# Side-chain swaps in a minibinder against an archaeal PUA-like domain protein

The target is the rRNA small subunit methyltransferase F RNA-binding PUA-like domain-containing protein of a Candidatus Woesearchaeota archaeon, possibly a single domain of it. The site consists of largely hydrophobic strands and their neighboring loops. All structures and binding effects described here are computed, and none is measured.

Target sequence: MSGLRNLKVLKSKEVKEIKQLIEKQFGAVVEGNLVFFLNTKENKIFISNQDIGLINFNDFNVNSIGLYLGELYNNEFRPSVEGAQLIAKTATKNILEVSREEALQYLQGKDIEKQTELQGFIILKCGSDIIGSTRKKEGKLLNFFPKQRRLPESVA

Starting binder, 91 residues: DEEDADFYQDVEDEDGREFVVYVKDDKLSVRPADSDEPILTIDNASYDKDTRTLTVNGETLKLDDVDGEVVGALFFVADGEPYPLEFIANN

Predicted structure:
């Protein structure tokens, strides 16, 4: 079969492995009767509370497959913005508070110059708001905020 | 065999298990290839022969895009396991 398959429905063992990564990294529990999907080209994980559904392999955007949770990367899980918000509800570690100025820079697509002892993927919090996720590299917190959602720099 | 079905396709899951998916009387049924009994029946399903469009619970999949190509899947959960059944385009 040589067609372009963009999506895989994950079986219970694969779902357990992803949940174990999330628990190990953030001390968090993803609750619910959920079906997990993998975008095979981008290693992106989506979740849905539907147990029956129809999937279009040629146009990912027309599928009603639920919430984008995050991306698998080298045996680690990088939460999306919405995934970070979900995970943060029960997370017990790897949450980092940032200032309002740091949060604005992140939302504008910039890396944050900030020191931390935390390792691996980190969920960023500003007050009660979960901003997204990051990873430390060369003394900076990397920007993973989606390009199409970024705040403009030139508009005050 | 499901005579008078609006839609009929032999399908395999990703482990090579063979099933039949058919649509008749506004119901989609899934049965193992070697059984006369459906393991799943969905009341909110239809197939439009004119547009070659399968509808399941309000979601649509058009089956006449590229002949012979896999265009989508029905997934369902049975016995705690998800089953993706892939559909091939037809002309």
């Amino acid at each position: 079969m040589s067609g372009l398959r963009n999506l895989k429905v994950l079986k219970s063992k694969e779902v357990k492995e992803i949940k174990q990564l999330i628990e190990k990294q953030f001390g968090a529990v993803v609750e619910g009767n959920l079906v997990f999907f993998l975008n095979t080209k981008e290693n992106k994980i989506f979740i849905s509370n539907q147990d029956i559904g129809l999937i279009n392999f040629n146009d990912f955007n027309v599928n009603s497959i639920g919430l984008y949770l995050g991306e698998l990367y080298n045996n680690e899980f990088r939460p999306s913005v919405e995934g970070a918000q979900l995970i943060a509800k029960t997370a017990t570690k790897n949450i980092l508070e940032v200032s309002r100025e740091e949060a604005l820079q992140y939302l504008q697509g910039k890396d944050i110059e900030k020191q931390t002892e935390l390792q691996g993927f980190i969920i960023l919090k500003c007050g009660s708001d979960i901003i997204g996720s990051t990873r430390k590299k060369e003394g900076k917190l990397l920007n993973f905020f989606p390009k199409q959602r970024r705040l403009p720099e030139s508009v005050a | 065999d499901e005579e008078d079905a609006d839609f009929y396709q032999d399908v395999e899951d990703e482990d090579g298990r063979e099933f039949v998916v058919y649509v008749k009387d506004d119901k989609l049924s899934v049965r193992p290839a070697d059984s006369d009994e459906p393991i799943l029946t969905i009341d909110n399903a239809s197939y439009d022969k004119d547009t070659r469009t399968l509808t399941v619970n309000g979601e649509t999949l058009k089956l006449d895009d590229v002949d012979g190509e896999v265009v989508g899947a029905l997934f369902f959960v049975a016995d705690g396991e998800p089953y993706p059944l892939e559909f091939i385009a037809n002309n």

Binder V71, A73, F75 and V77 lie on a pairing strand, which forms backbone hydrogen bonds with target F57, I55, G53 and D51. Each variant is made from and compared with the working design, the best binder so far.

## The pairing strand and its neighbors

The first variant swaps L to I at position 61 and E to M at position 81. Binder L61 lies against target L54 and N56, and E81 hydrogen-bonds to target S12. Relative to the working design, it is predicted to bind worse. No reliable bound arrangement emerges, so altered branching and the lost polar group both remain possible causes.

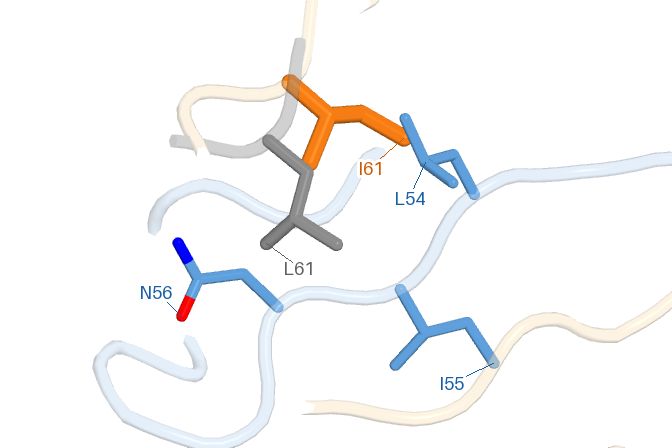
L to I at position 61 near target L54, I55 and N56, overlaid on the earlier pose, with the old side chain gray, the new one orange and target residues blue. The close-ups each come from a single predicted structure, whose polar contacts are dashed; only those that persist from model to model count as bonds in the text.

Next come E to Q at position 59 and F to L at position 75. Binder E59 grazes target L54, while F75 nestles among target V35, F37, D51, I52, G53 and I55. This variant is expected to bind less tightly. Its placement is uncertain, but leucine may fill the ring's space incompletely.

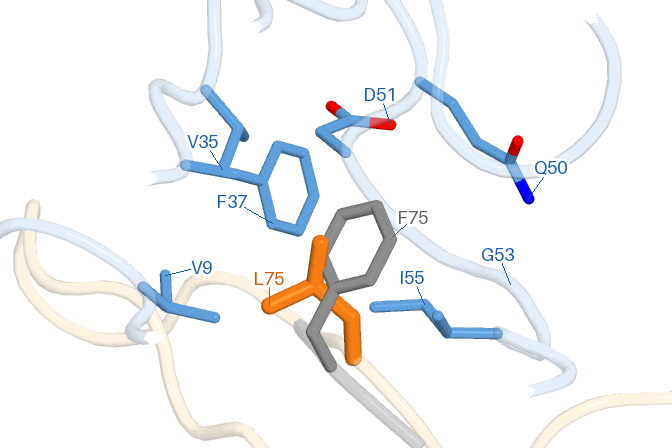
F to L at position 75, with target V35, F37, G53 and I55.

T to I at position 60 is paired with V to N at position 77. Binder T60 brushes target L54, and V77 rests on target D51. Carrying both, the binder forms a much weaker predicted interaction. Its contacts are unresolved; asparagine favors strands less than valine and may loosen the pairing.

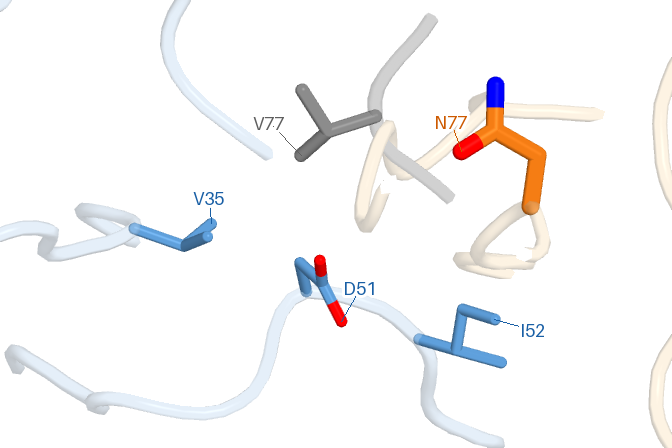
V to N at position 77 on the earlier pose, with target V35, D51 and I52.

A to K at position 73, which touches target F57, joins F to L at position 75, beside target V35 and F37. This form is expected to grip far less tightly. No dependable pose results. The deficit exceeds that of the earlier L75 variant, suggesting that lysine suits these nonpolar surroundings poorly.

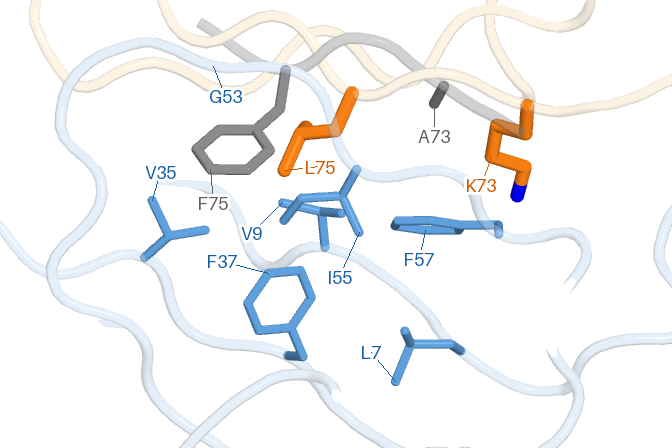
F to L at position 75 and A to K at position 73, with target V35, F37 and F57.

Another variant combines E to D at position 59, L to Y at position 74 and P to L at position 82. Binder E59 and L74 meet target L54, and P82 covers target V9 and K11. The prediction classes it as strongly affinity-reducing. Without a trustworthy complex, the three effects cannot be separated.

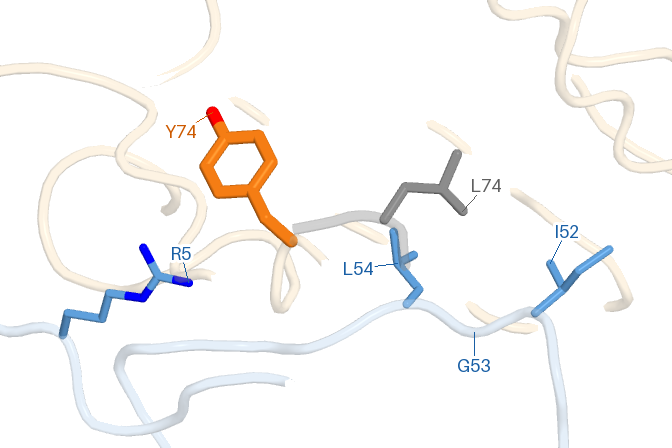
L to Y at position 74 on the earlier pose, with target I52, G53 and L54.

G to A at position 72, which skims target I55, N56 and F57, accompanies F to L at position 75, against target V35 and F37. The variant is computed to bind far worse than the working design. The geometry is unsettled, though an added methyl group could crowd the paired backbones.

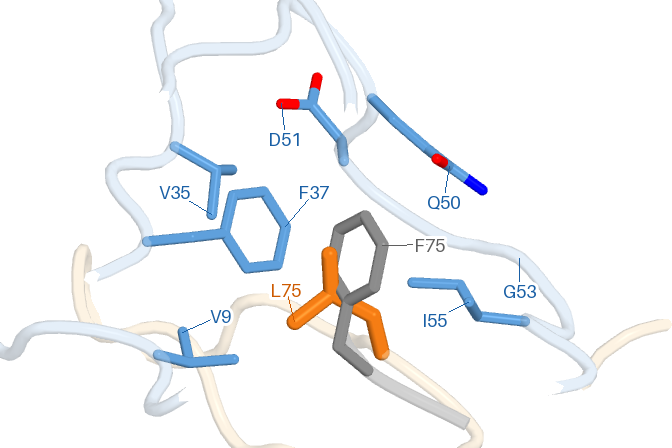
F to L at position 75, with target V9, V35, F37 and I55.

G to L at position 72 alters the same glycine, alongside V to K at position 77, opposite target D51. The variant is predicted to bind far less tightly. It has no well-defined pose; any attraction between lysine and D51 is apparently outweighed, perhaps by crowding at position 72. The starting binder remains the working design.

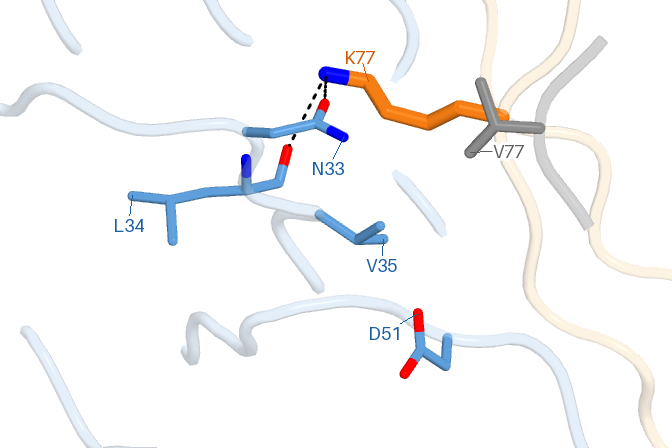
V to K at position 77, with target N33, V35 and D51.

## The flank near target V9 and the adjoining sheet

E to V at position 14 comes with P to V at position 82. Binder E14, in a loop, contacts target K8, and P82, in a strand, contacts target V9 and K11. With these swaps the modelled interaction is stronger, and both are carried forward. V14 lies against target V9, L10 and K11, while V82 meets target N33. Binder D15 trades its salt bridge with target K11 for hydrogen bonds to S12, and binder E81 and E86 lose their polar links. The new nonpolar contact may outweigh those losses.

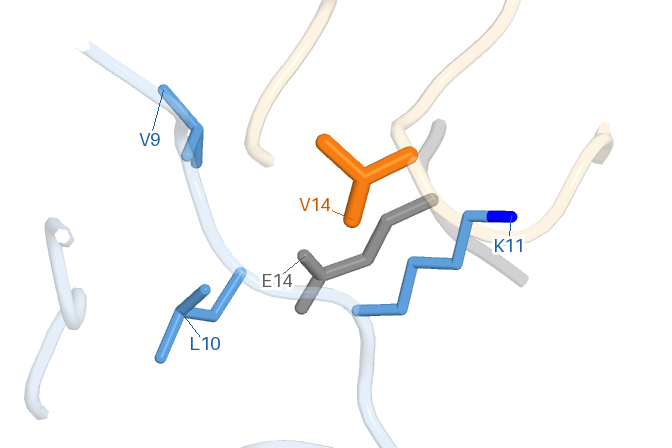
E to V at position 14, with the old binder laid onto the new pose beside target V9, L10 and K11.

V to E at position 14 replaces the valine beside target V9, L10 and K11, and V to A at position 66 alters a loop residue with no steady target contact. This form is predicted to grip less tightly. E14 only grazes target K8 and K11, and binder D15 returns from target S12 to K11. The reversion may be responsible, although A66 could affect the binder's fold.

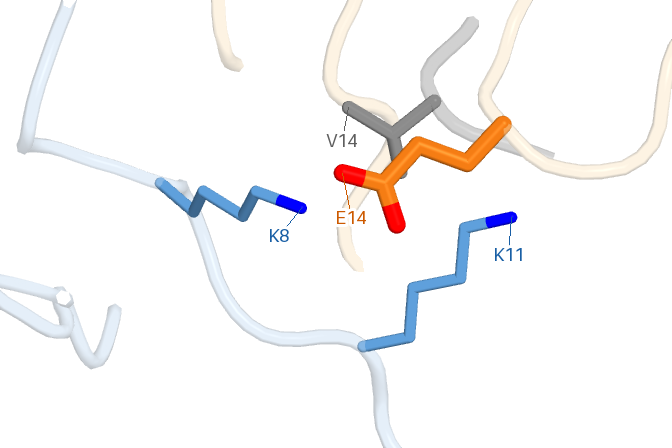
V to E at position 14, with the old binder laid onto the new pose beside target K8 and K11.

I to Y at position 42 and V to P at position 82 change strand residues touching target I52 and N33, respectively. The combination is computed to be affinity-reducing. Y42 still meets I52, and P82 makes only glancing contact with target N33, L34 and V35. These contacts do not clearly explain the loss.

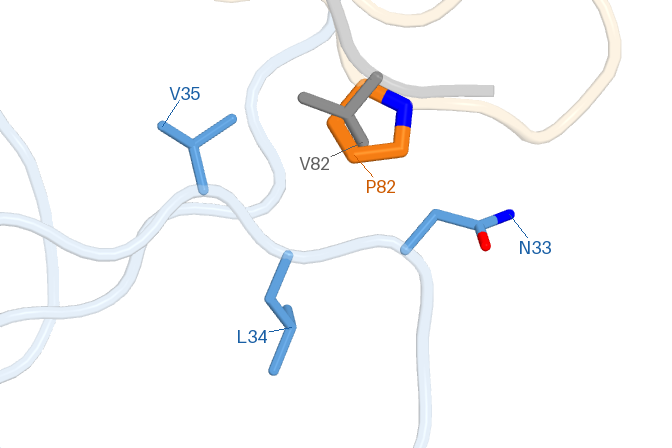
V to P at position 82, with target N33, L34 and V35.

The next swaps are D to T at position 65, L to Y at position 74 and F to D at position 75. Binder D65 hydrogen-bonds to target N58, L74 contacts target I52 and L54, and F75 occupies the patch around target F37. This variant is predicted to bind far worse. No credible pose is found; placing a carboxylate on a hydrophobic patch is a likely contributor.

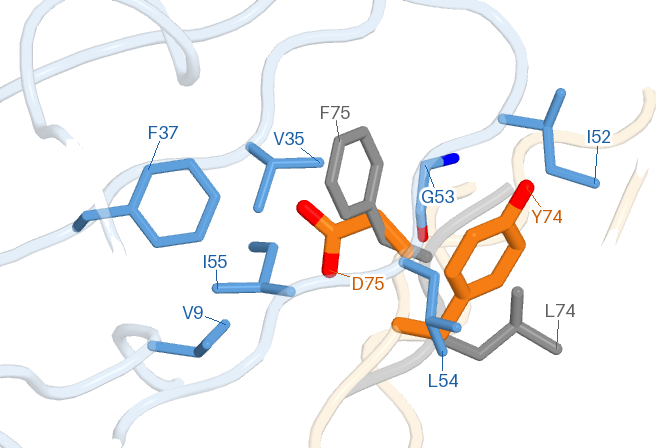
F to D at position 75 and L to Y at position 74 on the earlier pose, with target V35, F37, I52 and L54.

V to D at position 14, E to Q at position 59 and P to M at position 84 arrive together. Binder V14 contacts target V9 through K11, E59 hydrogen-bonds to the backbone of target L54, and P84 touches target V9. The variant is expected to bind more tightly, and it becomes the working design. M84 reaches target L7, V9, F37 and F57, while Q59 keeps the hydrogen bond and adds target G53. D14 makes little contact, and binder D15 releases target S12, but V82 gains a backbone hydrogen bond to target K11. Flexible methionine spreading over hydrophobic surface is a plausible, though not isolated, source of the gain.

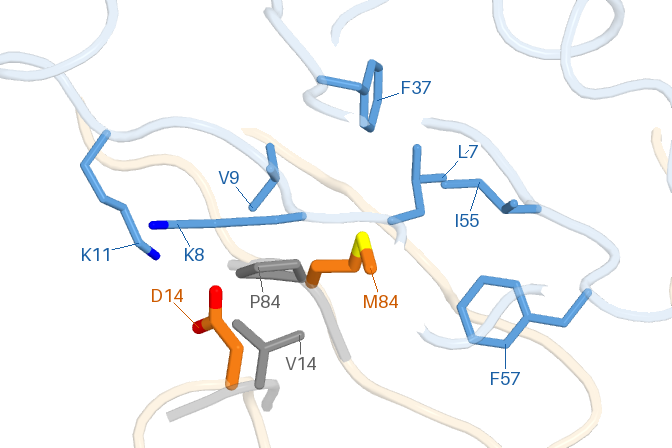
P to M at position 84 and V to D at position 14, with the old binder laid onto the new pose beside target L7, V9, K11, F37 and F57.

## The target segment from D51 to N58 and its rim

L to F at position 54 is combined with Q to S at position 59. Binder L54 brushes the target's own L54, whose backbone hydrogen-bonds with binder Q59. The predicted interaction roughly matches that of the working design, which is retained. Both new residues contact target L54, but S59 lacks the hydrogen bond, so added packing may offset a polar loss.

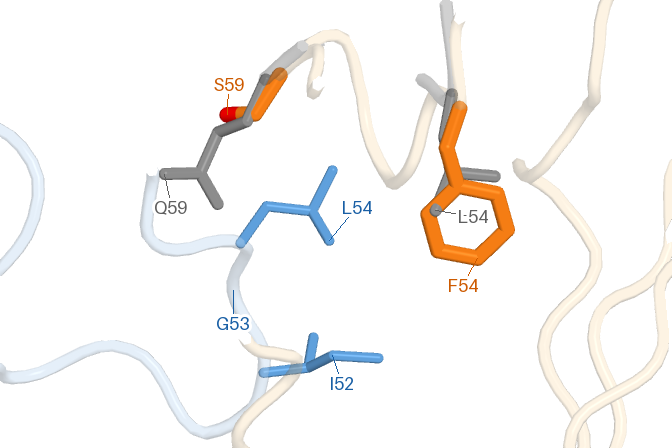
Q to S at position 59 and L to F at position 54, with target I52, G53 and L54.

F to A at position 75, V to T at position 77 and V to P at position 82 follow. The old residues contact the target's F37 patch, D51, and V9 and K11, respectively. This form is expected to grip far less tightly. All three backbone hydrogen bonds survive, yet A75 rests only against F37, and T77 loses its packing with D51. Backbone pairing therefore seems insufficient without side-chain burial.

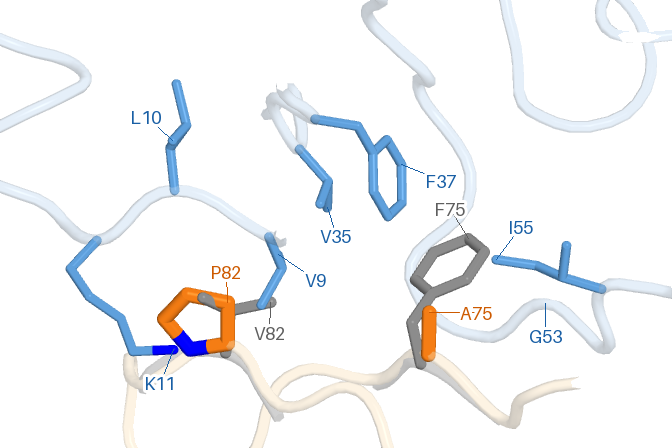
F to A at position 75 and V to P at position 82, with target V9, K11, V35, F37 and I55.

I to V at position 42 accompanies E to N at position 86. Binder I42 touches target I52, while E86 forms a salt bridge with target R5 and contacts F57. The pair is classed as affinity-enhancing in the prediction and is kept. V42 still meets I52, now joined by binder V56, and N86 hydrogen-bonds to R5. Shorter side chains may let the sheet settle closer, though neither swap is tested alone.

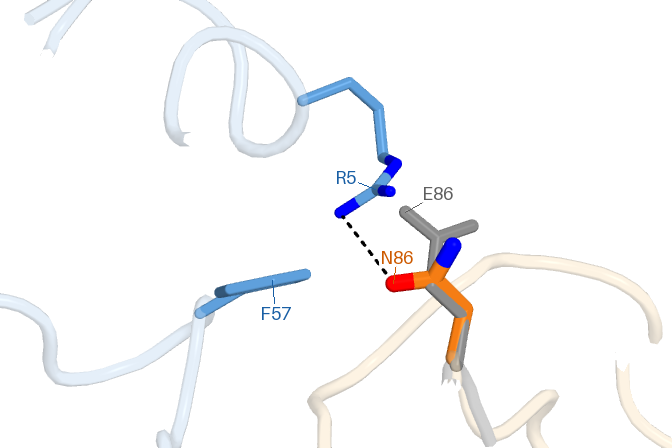
E to N at position 86, with target R5 and F57.

A further variant has L to F at position 54, L to T at position 61 and L to V at position 74. These leucines contact target L54, N56, and both I52 and L54, respectively. It is computed to bind far worse than the working design, and its pose is unreliable. Because F54 is tolerated alongside S59, suspicion falls on the two shortened side chains.

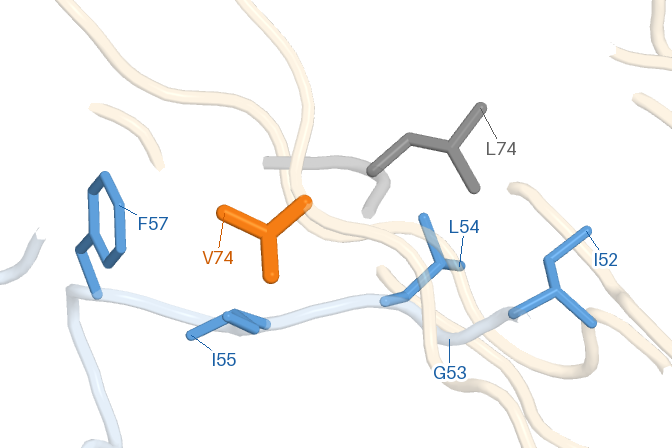
L to V at position 74 on the earlier pose, with target I52, L54 and I55.

A to V at position 73 and L to R at position 74 change neighbors on the pairing strand. Binder A73 faces target F57, and L74 faces target I52 and L54. The variant is expected to bind far less tightly. Its contacts cannot be assigned, but extra bulk at 73 and a charge amid nonpolar residues could each interfere.

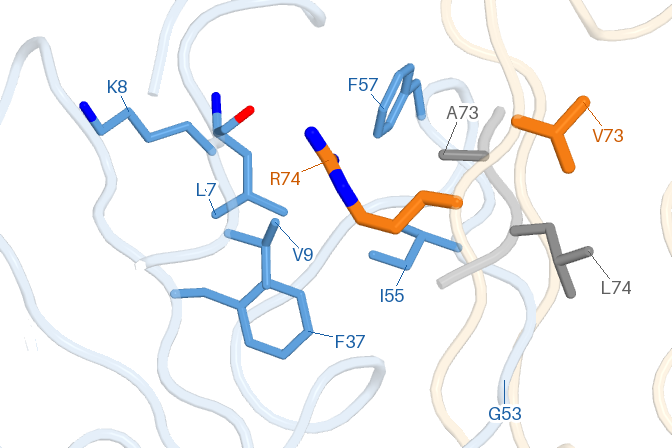
L to R at position 74 and A to V at position 73 on the earlier pose, with target F37, G53, I55 and F57.

D to N at position 65 comes with V to P at position 82. Binder D65 hydrogen-bonds to target N58, and V82 contacts target V9 and K11. The modelled interaction about matches that of the working design, so neither swap is kept. N65 has no steady contact and P82 retains only V9, suggesting that the lost peripheral bonds contribute little.

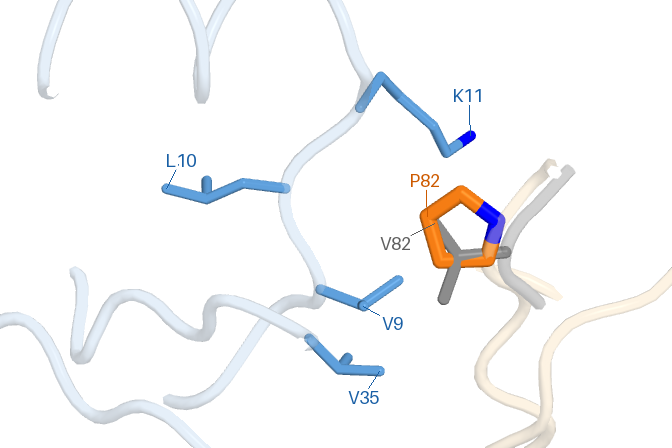
V to P at position 82, with target V9, L10, K11 and V35.

## The whole interface

The best design carries E to D at position 14, I to V at position 42, E to Q at position 59, P to V at position 82, P to M at position 84 and E to N at position 86. It is predicted to bind far better than the start, through a confidently modelled interface in which binder D14 and N86 both engage target R5.

Final sequence: DEEDADFYQDVEDDDGREFVVYVKDDKLSVRPADSDEPILTVDNASYDKDTRTLTVNGQTLKLDDVDGEVVGALFFVADGEVYMLNFIANN

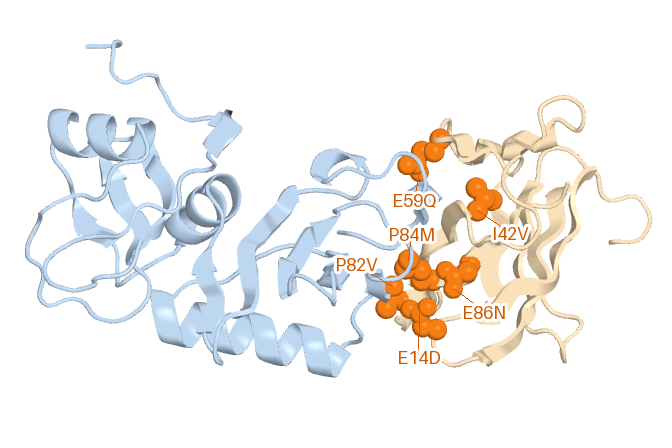
The final complex, with the target pale blue, the binder pale orange and side chains that differ from the start as orange spheres.

The predictions favor a binder strand, positions 71 to 77, paired with target D51 to F57. They favor phenylalanine at 75 against target V35, F37 and I55, leucine at 74 against target I52 and L54, glycine at 72, alanine at 73 and valine at 77. Every variant altering this strand is predicted to bind worse, although each carries several swaps. Added charge or bulk along it, and smaller side chains at 75, are best avoided.

Around the strand, the predictions favor a long hydrophobic side chain at binder position 84 reaching target V9, F37 and F57, valine at 42, leucine at 61, and neutral amides at 59 and 86 for hydrogen bonds to the target's L54 backbone and R5. Binder positions 14, 54, 65 and 82 appear more tolerant of change.